Look first at the tryptophan. It sits on a helix of our target, the phage tail assembly chaperone from Ralstonia solanacearum, and it is the only aromatic side chain in the site we are trying to cover. Every structure and every binding outcome here comes from computation, and none has been measured.

Here is the target: MSFKIALSETYRAPVEVTLPNEAGEAETSEFTAVFRRCTTTQLTELAEKSPRLVMAEVLAGWDGLVNGDGTAVPVTVDTRAALLEIPQALQALNQSFWTSVSTARAKN

And here is our starting minibinder, 64 residues long: SSDELEIKIDTKQFKKGIKEMIKGFKENQKAGDDSISPELFIKILIYFTKNFFEYYRALAKKLQ

The predicted pose of the binder on its target:
């Protein structure tokens, strides 16, 4: 038996991905990740896992993510797997997650 | 090269992430918030730094 009434199940955090554009200049793209709220015990266990496995467990969805052609990327099993295969996206997601749990923002 | 620009960008983001994590932890401690213990916070910092370093080792090999 587990009661999680005092904890919201998910929360939103900003993700920034900066990549060179076609002109060779740094271009920052932003989207919102939806992460599962984790207990201290869960965070301790996650800190033993690869970044990909962490995102597989905590990434519930996203908003504002677009393809290269500007079309929205829906949240599906396939798109989630594809997103986590992109090194810069995986790094940005992990950075967003671990920043969110290390600051007061995730508790508010 | 684009790989070198990516390394500069990723390094800047990593440094920003570390600063934000430390700032957030200090603010939590100042407010008496104990949801993240100092031991867990150090583990998270080590984890985050280690993963970034391993990513950079892979990129550095591509640039040699």
């Amino acid at each position: 038996m587990s009661f999680k009434i005092a904890l919201s199940e998910t929360y939103r955090a900003p993700v920034e991905v900066t990549l060179p554009n076609e002109a060779g200049e740094a271009e920052t793209s932003e989207f919102t990740a939806v992460f599962r709220r984790c207990t201290t015990t869960q965070l301790t266990e996650l800190a033993e896992k690869s970044p990909r496995l962490v995102m597989a467990e905590v990434l519930a969805g996203w908003d504002g993510l677009v393809n290269g052609d500007g079309t929205a990327v829906p949240v599906t099993v396939d798109t989630r797997a594809a997103l986590l295969e992109i090194p810069q996206a995986l790094q940005a997601l992990n950075q967003s997650f671990w920043t969110s749990v290390s600051t007061a923002r995730a508790k508010n | 090269s684009s790989d070198e620009l990516e390394i500069k960008i990723d390094t800047k983001q990593f440094k920003k992430g570390i600063k934000e994590m430390i700032k957030g932890f200090k603010e939590n401690q100042k407010a008496g918030d104990d949801s993240i213990s100092p031991e867990l916070f150090i583990k998270i910092l080590i984890y985050f730094t280690k993963n970034f370093f391993e990513y950079y080792r892979a990129l550095a090999k591509k640039l040699q």

That tryptophan is the target's W98. The binder lays two helices, joined by a loop, across the site. The first runs from the target's strands, around P20, to the helix bearing W98. The second also touches that helix, along with the target's stretch from L43 to P51. Each candidate carries one swap, made on the best design so far, which I call the template.

We begin with L40I, on the binder's second helix, where the leucine rests against the target's L43 and T44. Carrying L40I, the binder is predicted to be impaired in binding relative to the template. It has no reliable pose, so we cannot inspect new contacts. Isoleucine is just as greasy, but it branches next to the backbone, which may suit this helical spot poorly.

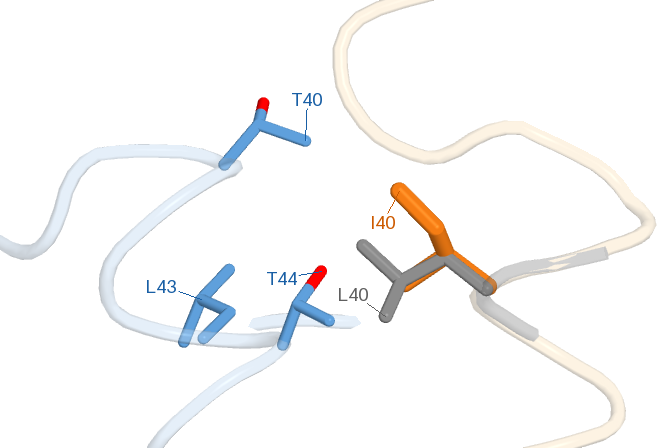
L40I beside the target's T40, L43 and T44, with the old side chain in gray, the new one in orange and target residues in blue. Here and below, any dashes link polar atoms that lie close in one sampled model; a bond that most other predictions lack is treated as absent in the text.

L40R puts arginine in place of that same leucine on the target's L43 and T44. The modelled grip on the target loosens sharply, again without a trustworthy pose. A charged group is probably costly against a patch that leucine covers with hydrocarbon.

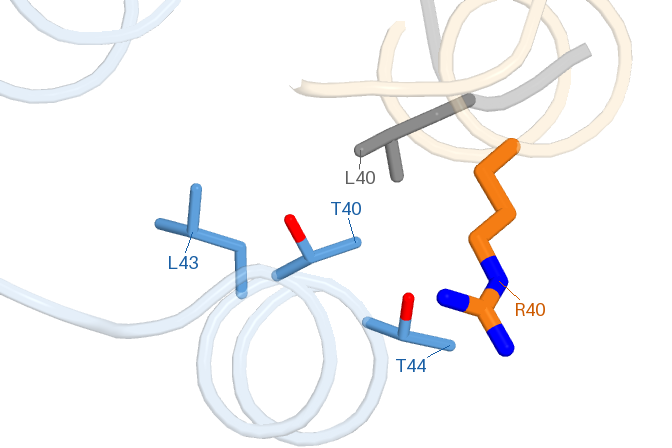
L40R with the target's T40, L43 and T44.

Now E6K, early in the first helix, where the binder's glutamate lies against the target's P20. Next to the template, this variant is predicted to bind about equally well. The lysine leans on the target's Q88 instead. Since reversing the charge matters so little, I infer that neither charge contributes much here.

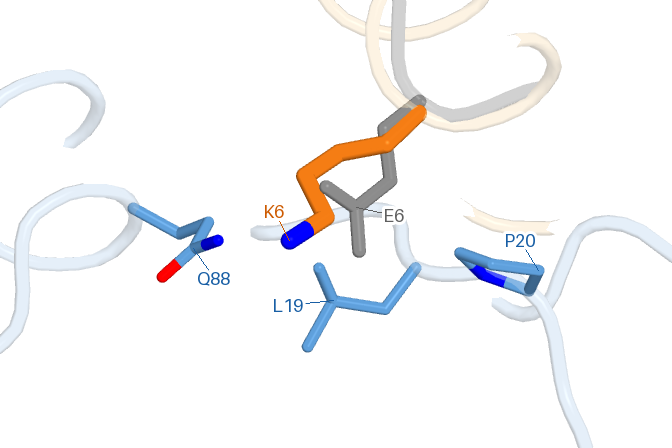
E6K with the target's L19, P20 and Q88.

Farther along that helix comes M21V. The binder's methionine nestles against W98, T99 and S102 of the target. The swap is computed to be unfavorable for binding, and no dependable pose emerges. Valine is short and branched, and likely cannot follow the surface as a flexible methionine does.

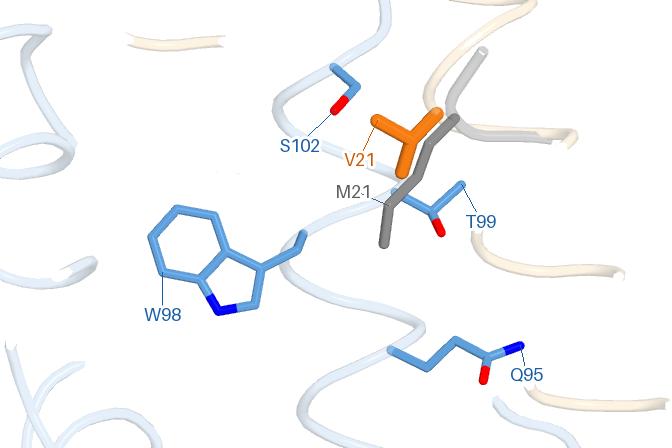
M21V with the target's Q95, W98, T99 and S102.

F25Y adds a hydroxyl to a first-helix residue whose backbone hydrogen-bonds to the backbone of the target's S102. With it, the binder is essentially unchanged in predicted binding. The tyrosine only grazes S102, the binder's M21 leaves that serine, and the backbones of its Q13 and S35 lose hydrogen bonds to the target. Those losses make the even result hard to explain. We keep the phenylalanine.

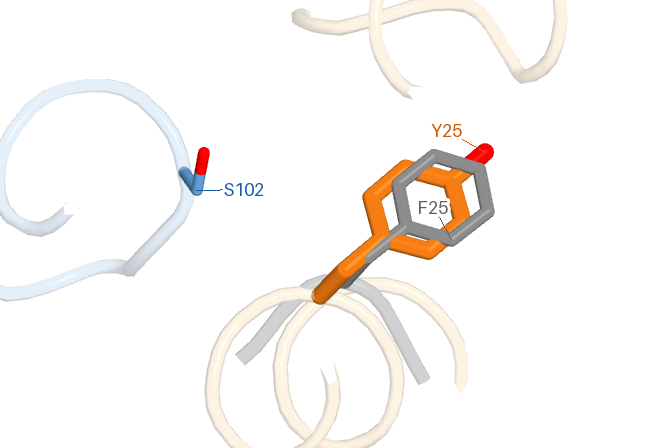
F25Y with the target's S102.

With L40F we return to the binder's leucine on the target's L43 and T44. The predicted grip neither tightens nor loosens appreciably. Phenylalanine covers the same residues, although the binder's F25, N28 and S35 lose contacts. The position seems to accept a hydrophobic side chain that branches away from the backbone. Leucine stays.

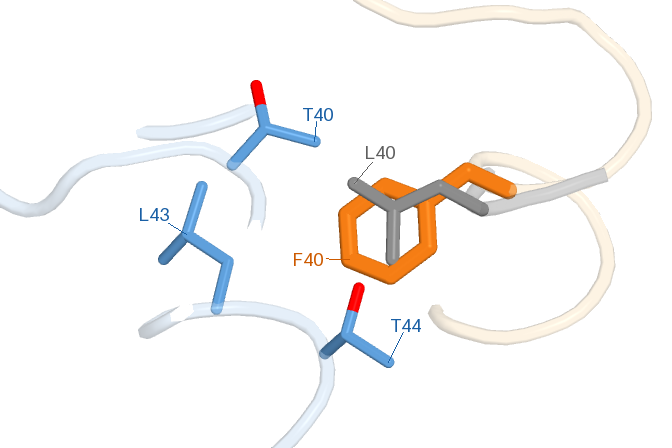
L40F with the target's T40, L43 and T44.

N51D changes a second-helix asparagine that sits against the target's P51. Next to the template, the variant is expected to bind worse, and its placement is uncertain. Aspartate has nearly the same shape, so I suspect the charge, which would shed water beside a proline that cannot compensate it.

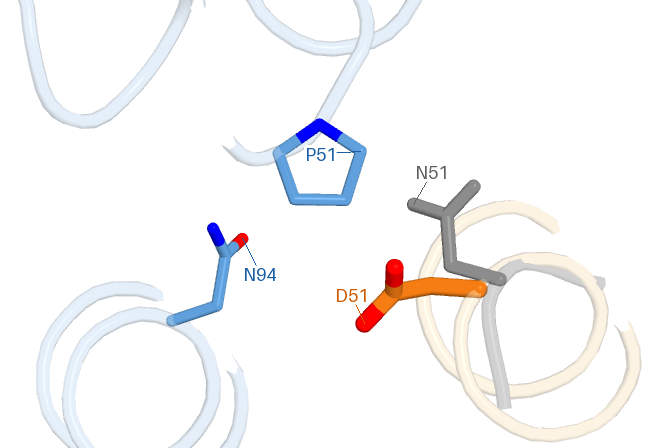
N51D with the target's P51 and N94.

One turn back is Y47N. The binder's tyrosine touches the target's A47, K49 and W98, and hydrogen-bonds to the backbone of K49. This swap is predicted to be favorable for binding. Asparagine gives up the tryptophan, but hydrogen-bonds to the backbones of both A47 and K49 while resting against the target's A47 and E48. A compact amide apparently fits this exposed backbone better than a large ring. Y47N enters the template.

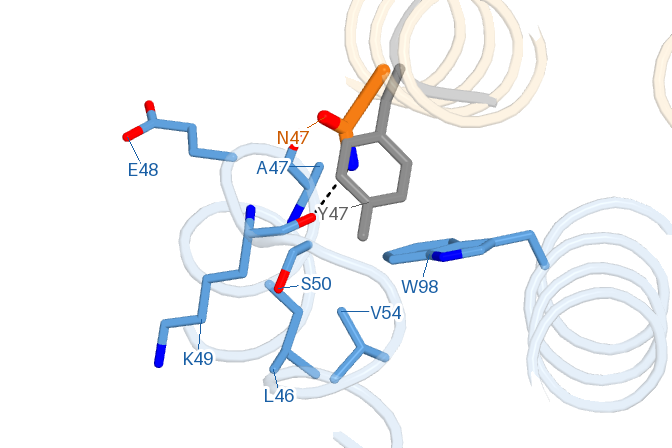
Y47N with the target's L46, A47, E48, K49, S50, V54 and W98.

M21F tries a ring in place of the binder's methionine on the target's W98, T99 and S102. Carrying it, the binder is impaired in modelled binding. Phenylalanine keeps W98 and S102 but misses T99. The binder's D10 gains a hydrogen bond to the target's Q88, while its F25, S35 and L40 lose contacts. Taken with valine, this suggests that the spot needs both reach and flexibility.

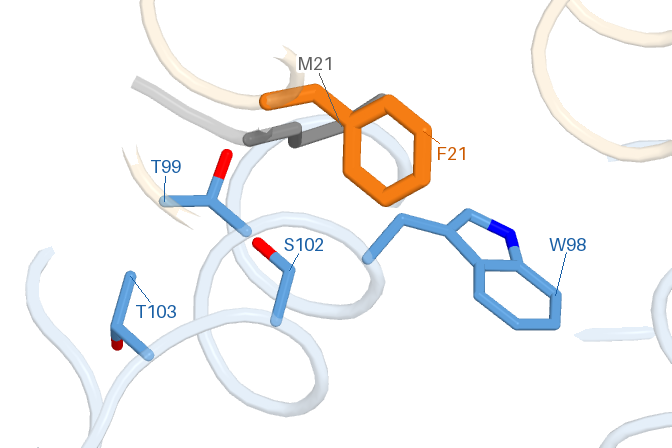
M21F with the target's W98, T99, S102 and T103.

N47D alters the binder's new asparagine, which hydrogen-bonds to the target's backbone at A47 and K49. The computed grip loosens greatly, leaving no credible pose. An amide can donate hydrogen bonds to backbone carbonyls, whereas a carboxylate cannot and would be repelled by them. That is my likeliest explanation, and the target's E48 may add to the repulsion.

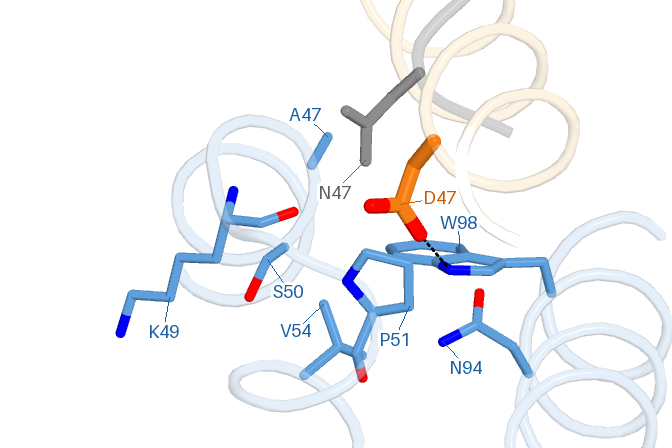
N47D with the target's A47, K49, S50, P51, V54, N94 and W98.

S2K takes us to the tip of the first helix, where the template's serine touches the target's P20. The variant is predicted to bind about as well as the template. Lysine hardly brushes the proline, and at this edge it can probably point into water. The serine remains.

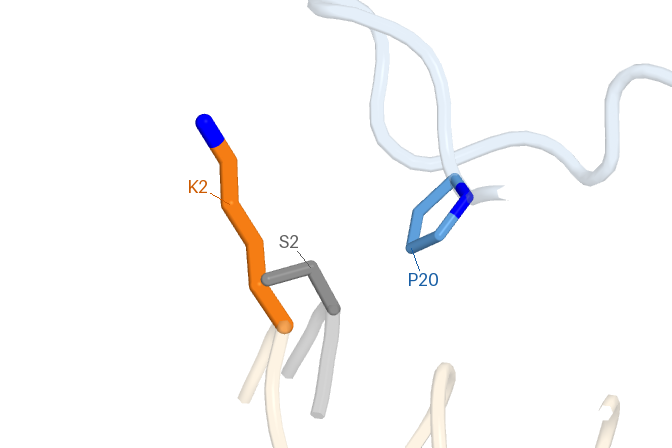
S2K with the target's P20.

E20D shortens a first-helix glutamate that only skims the target's T99 and T103. The swap is roughly neutral for predicted binding. Aspartate skims the same threonines, and the salt bridge from the binder's K16 to the target's E16 disappears. Neither that bridge nor the extra length seems to count for much, and the template stands.

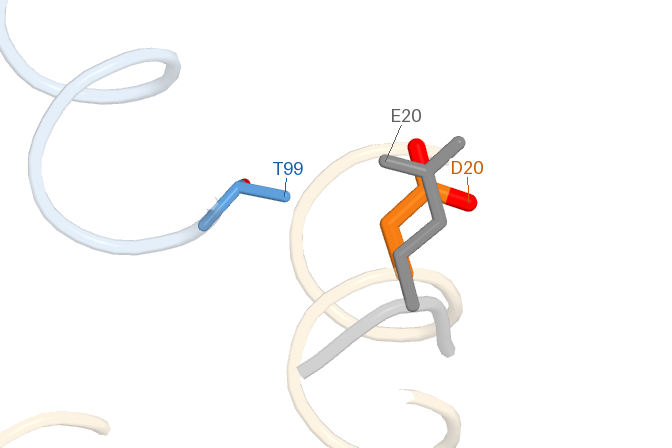
E20D with the target's T99.

G17A adds a methyl group in the middle of the first helix, where glycine makes only glancing contact with the target's Q95 and T99. Carrying G17A, the binder is predicted to be improved in binding. Alanine now settles against Q95. It plausibly fills a small gap and also steadies the helix, since glycine favors helices poorly. The template now carries G17A/Y47N.

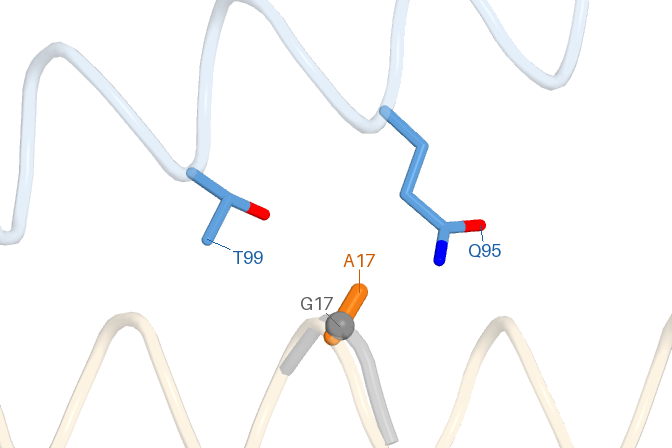
G17A with the target's Q95 and T99.

For E6V, the binder's glutamate in the current template touches the target's P20 and hydrogen-bonds to its Q88. The modelled grip tightens markedly. Valine tucks against T18, L19, P20 and A26 on the target's strands. The binder's S2 reaches the target's G24 and its Y55 reaches Q88, while its I9, N47 and F48 each give up some packing. This patch seems to prefer a compact hydrocarbon to a long charged chain, which would also explain why lysine gains nothing. We carry E6V forward.

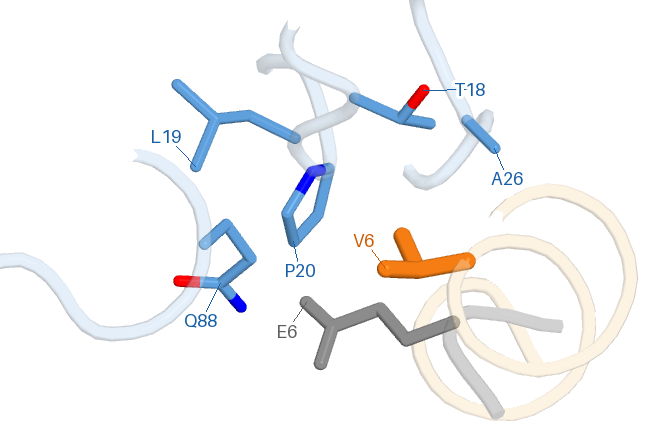
E6V with the target's T18, L19, P20, A26 and Q88.

Next door is L5I, at a binder leucine that now scarcely touches the target's A26. Next to the template, this variant is predicted to bind much worse. Isoleucine holds no lasting contact with the target. The binder's Q13 gains contact with the target's Q95, but its S2 leaves P20 and G24, and its V6 leaves T18. Perhaps branching near the backbone shifts this end of the helix off the strands.

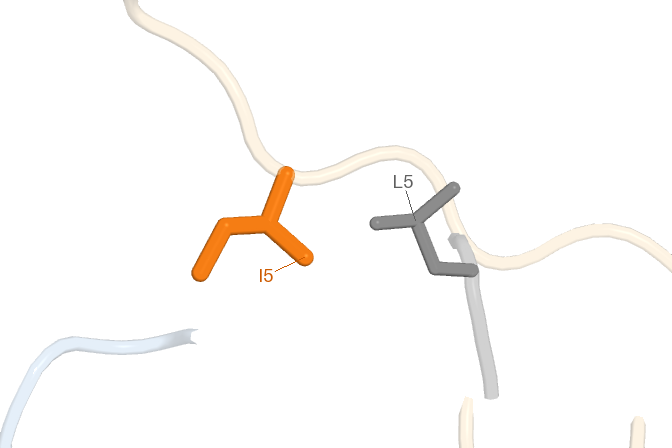
L5I, with the old binder laid onto the new pose and no target residue close enough to be drawn.

G24P replaces a glycine in the binder's first helix that lightly brushes the target's S102 and T103. The swap is computed to be unfavorable for binding. Proline does press against S102, and the binder's F48 regains the target's W98, but the binder's N28 loses its hydrogen bond to the S102 backbone. Proline lacks a backbone NH and probably distorts the helix.

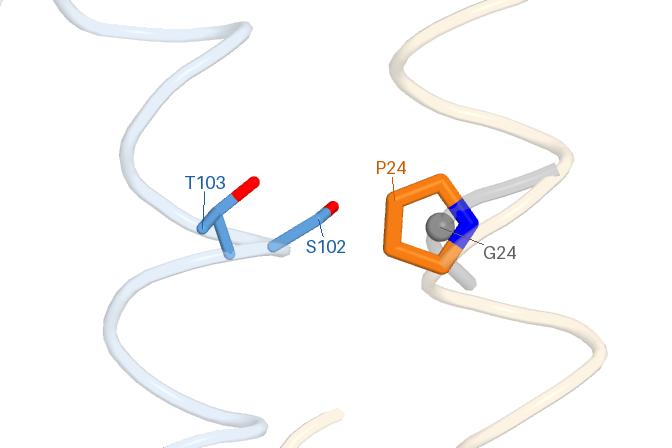
G24P with the target's S102 and T103.

F52Y adds a hydroxyl on the second helix, to a ring that only just reaches the target's Q91. Carrying it, the binder is severely impaired in predicted binding. Tyrosine packs against Q91, and the binder's Q13 and E20 gain contacts, yet its S2 and V6 lose packing on the strands, as with L5I. The hydroxyl may disturb how the binder's helices sit together.

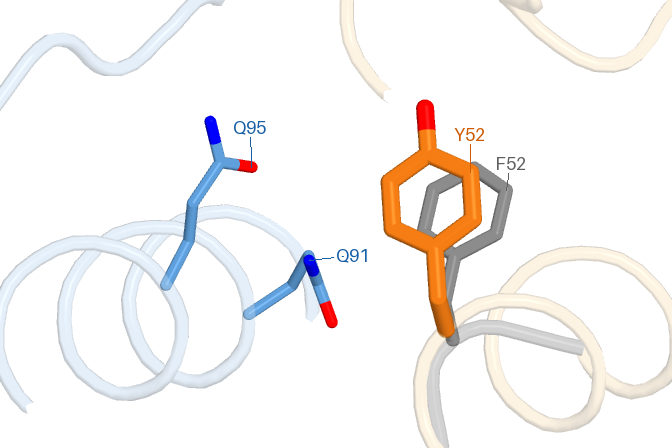
F52Y with the target's Q91 and Q95.

Y55F removes a hydroxyl farther along the second helix, where the tyrosine lies across the target's P87, Q88 and Q91. The predicted grip loosens drastically. Phenylalanine touches the same residues, and the only loss we see is the distant hydrogen bond from the binder's N28 to the target's S102. The contacts do not account for so large an effect.

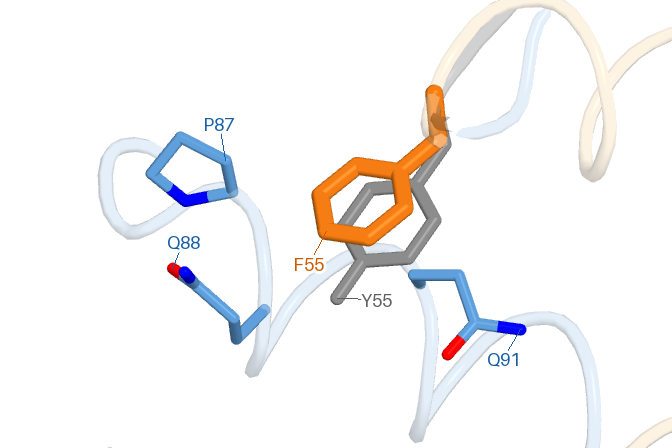
Y55F with the target's P87, Q88 and Q91.

Our best design, then, carries E6V/G17A/Y47N. It has a confidently modelled interface and is predicted to bind far better than the starting design.

Its sequence is: SSDELVIKIDTKQFKKAIKEMIKGFKENQKAGDDSISPELFIKILINFTKNFFEYYRALAKKLQ

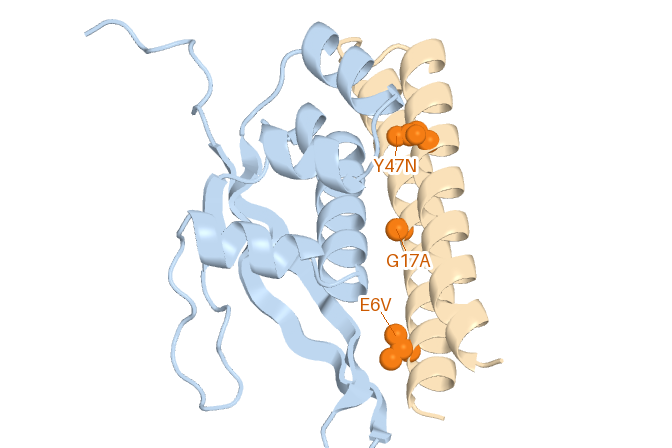
The whole final complex, with the target in pale blue, the binder in pale orange and the side chains that differ from the start as orange spheres.

So what does this target want from a binder? Along the first helix, the predictions favor a compact hydrophobic residue, valine, at position 6 against the target's T18, L19, P20 and A26. They favor alanine at 17 against the target's Q95, and flexible methionine at 21 across its W98, T99 and S102.

Along the second helix, they favor leucine or phenylalanine at 40 on the target's L43 and T44, a neutral amide at 47 for the backbone of its A47 and K49, and asparagine at 51 on its P51. Tyrosine is preferred at 55, over the target's P87, Q88 and Q91. The binder's I44 and F48 also cover the target's W98 and Q95, though no candidate tests them. Positions 2, 20 and 25 of the binder tolerate the swaps tried.

The predictions argue against negative charge at binder positions 47 and 51, arginine or isoleucine at 40, valine or phenylalanine at 21, and proline at 24. They also favor keeping the binder's L5 and F52, which hardly touch the target but may help hold their neighbors in place.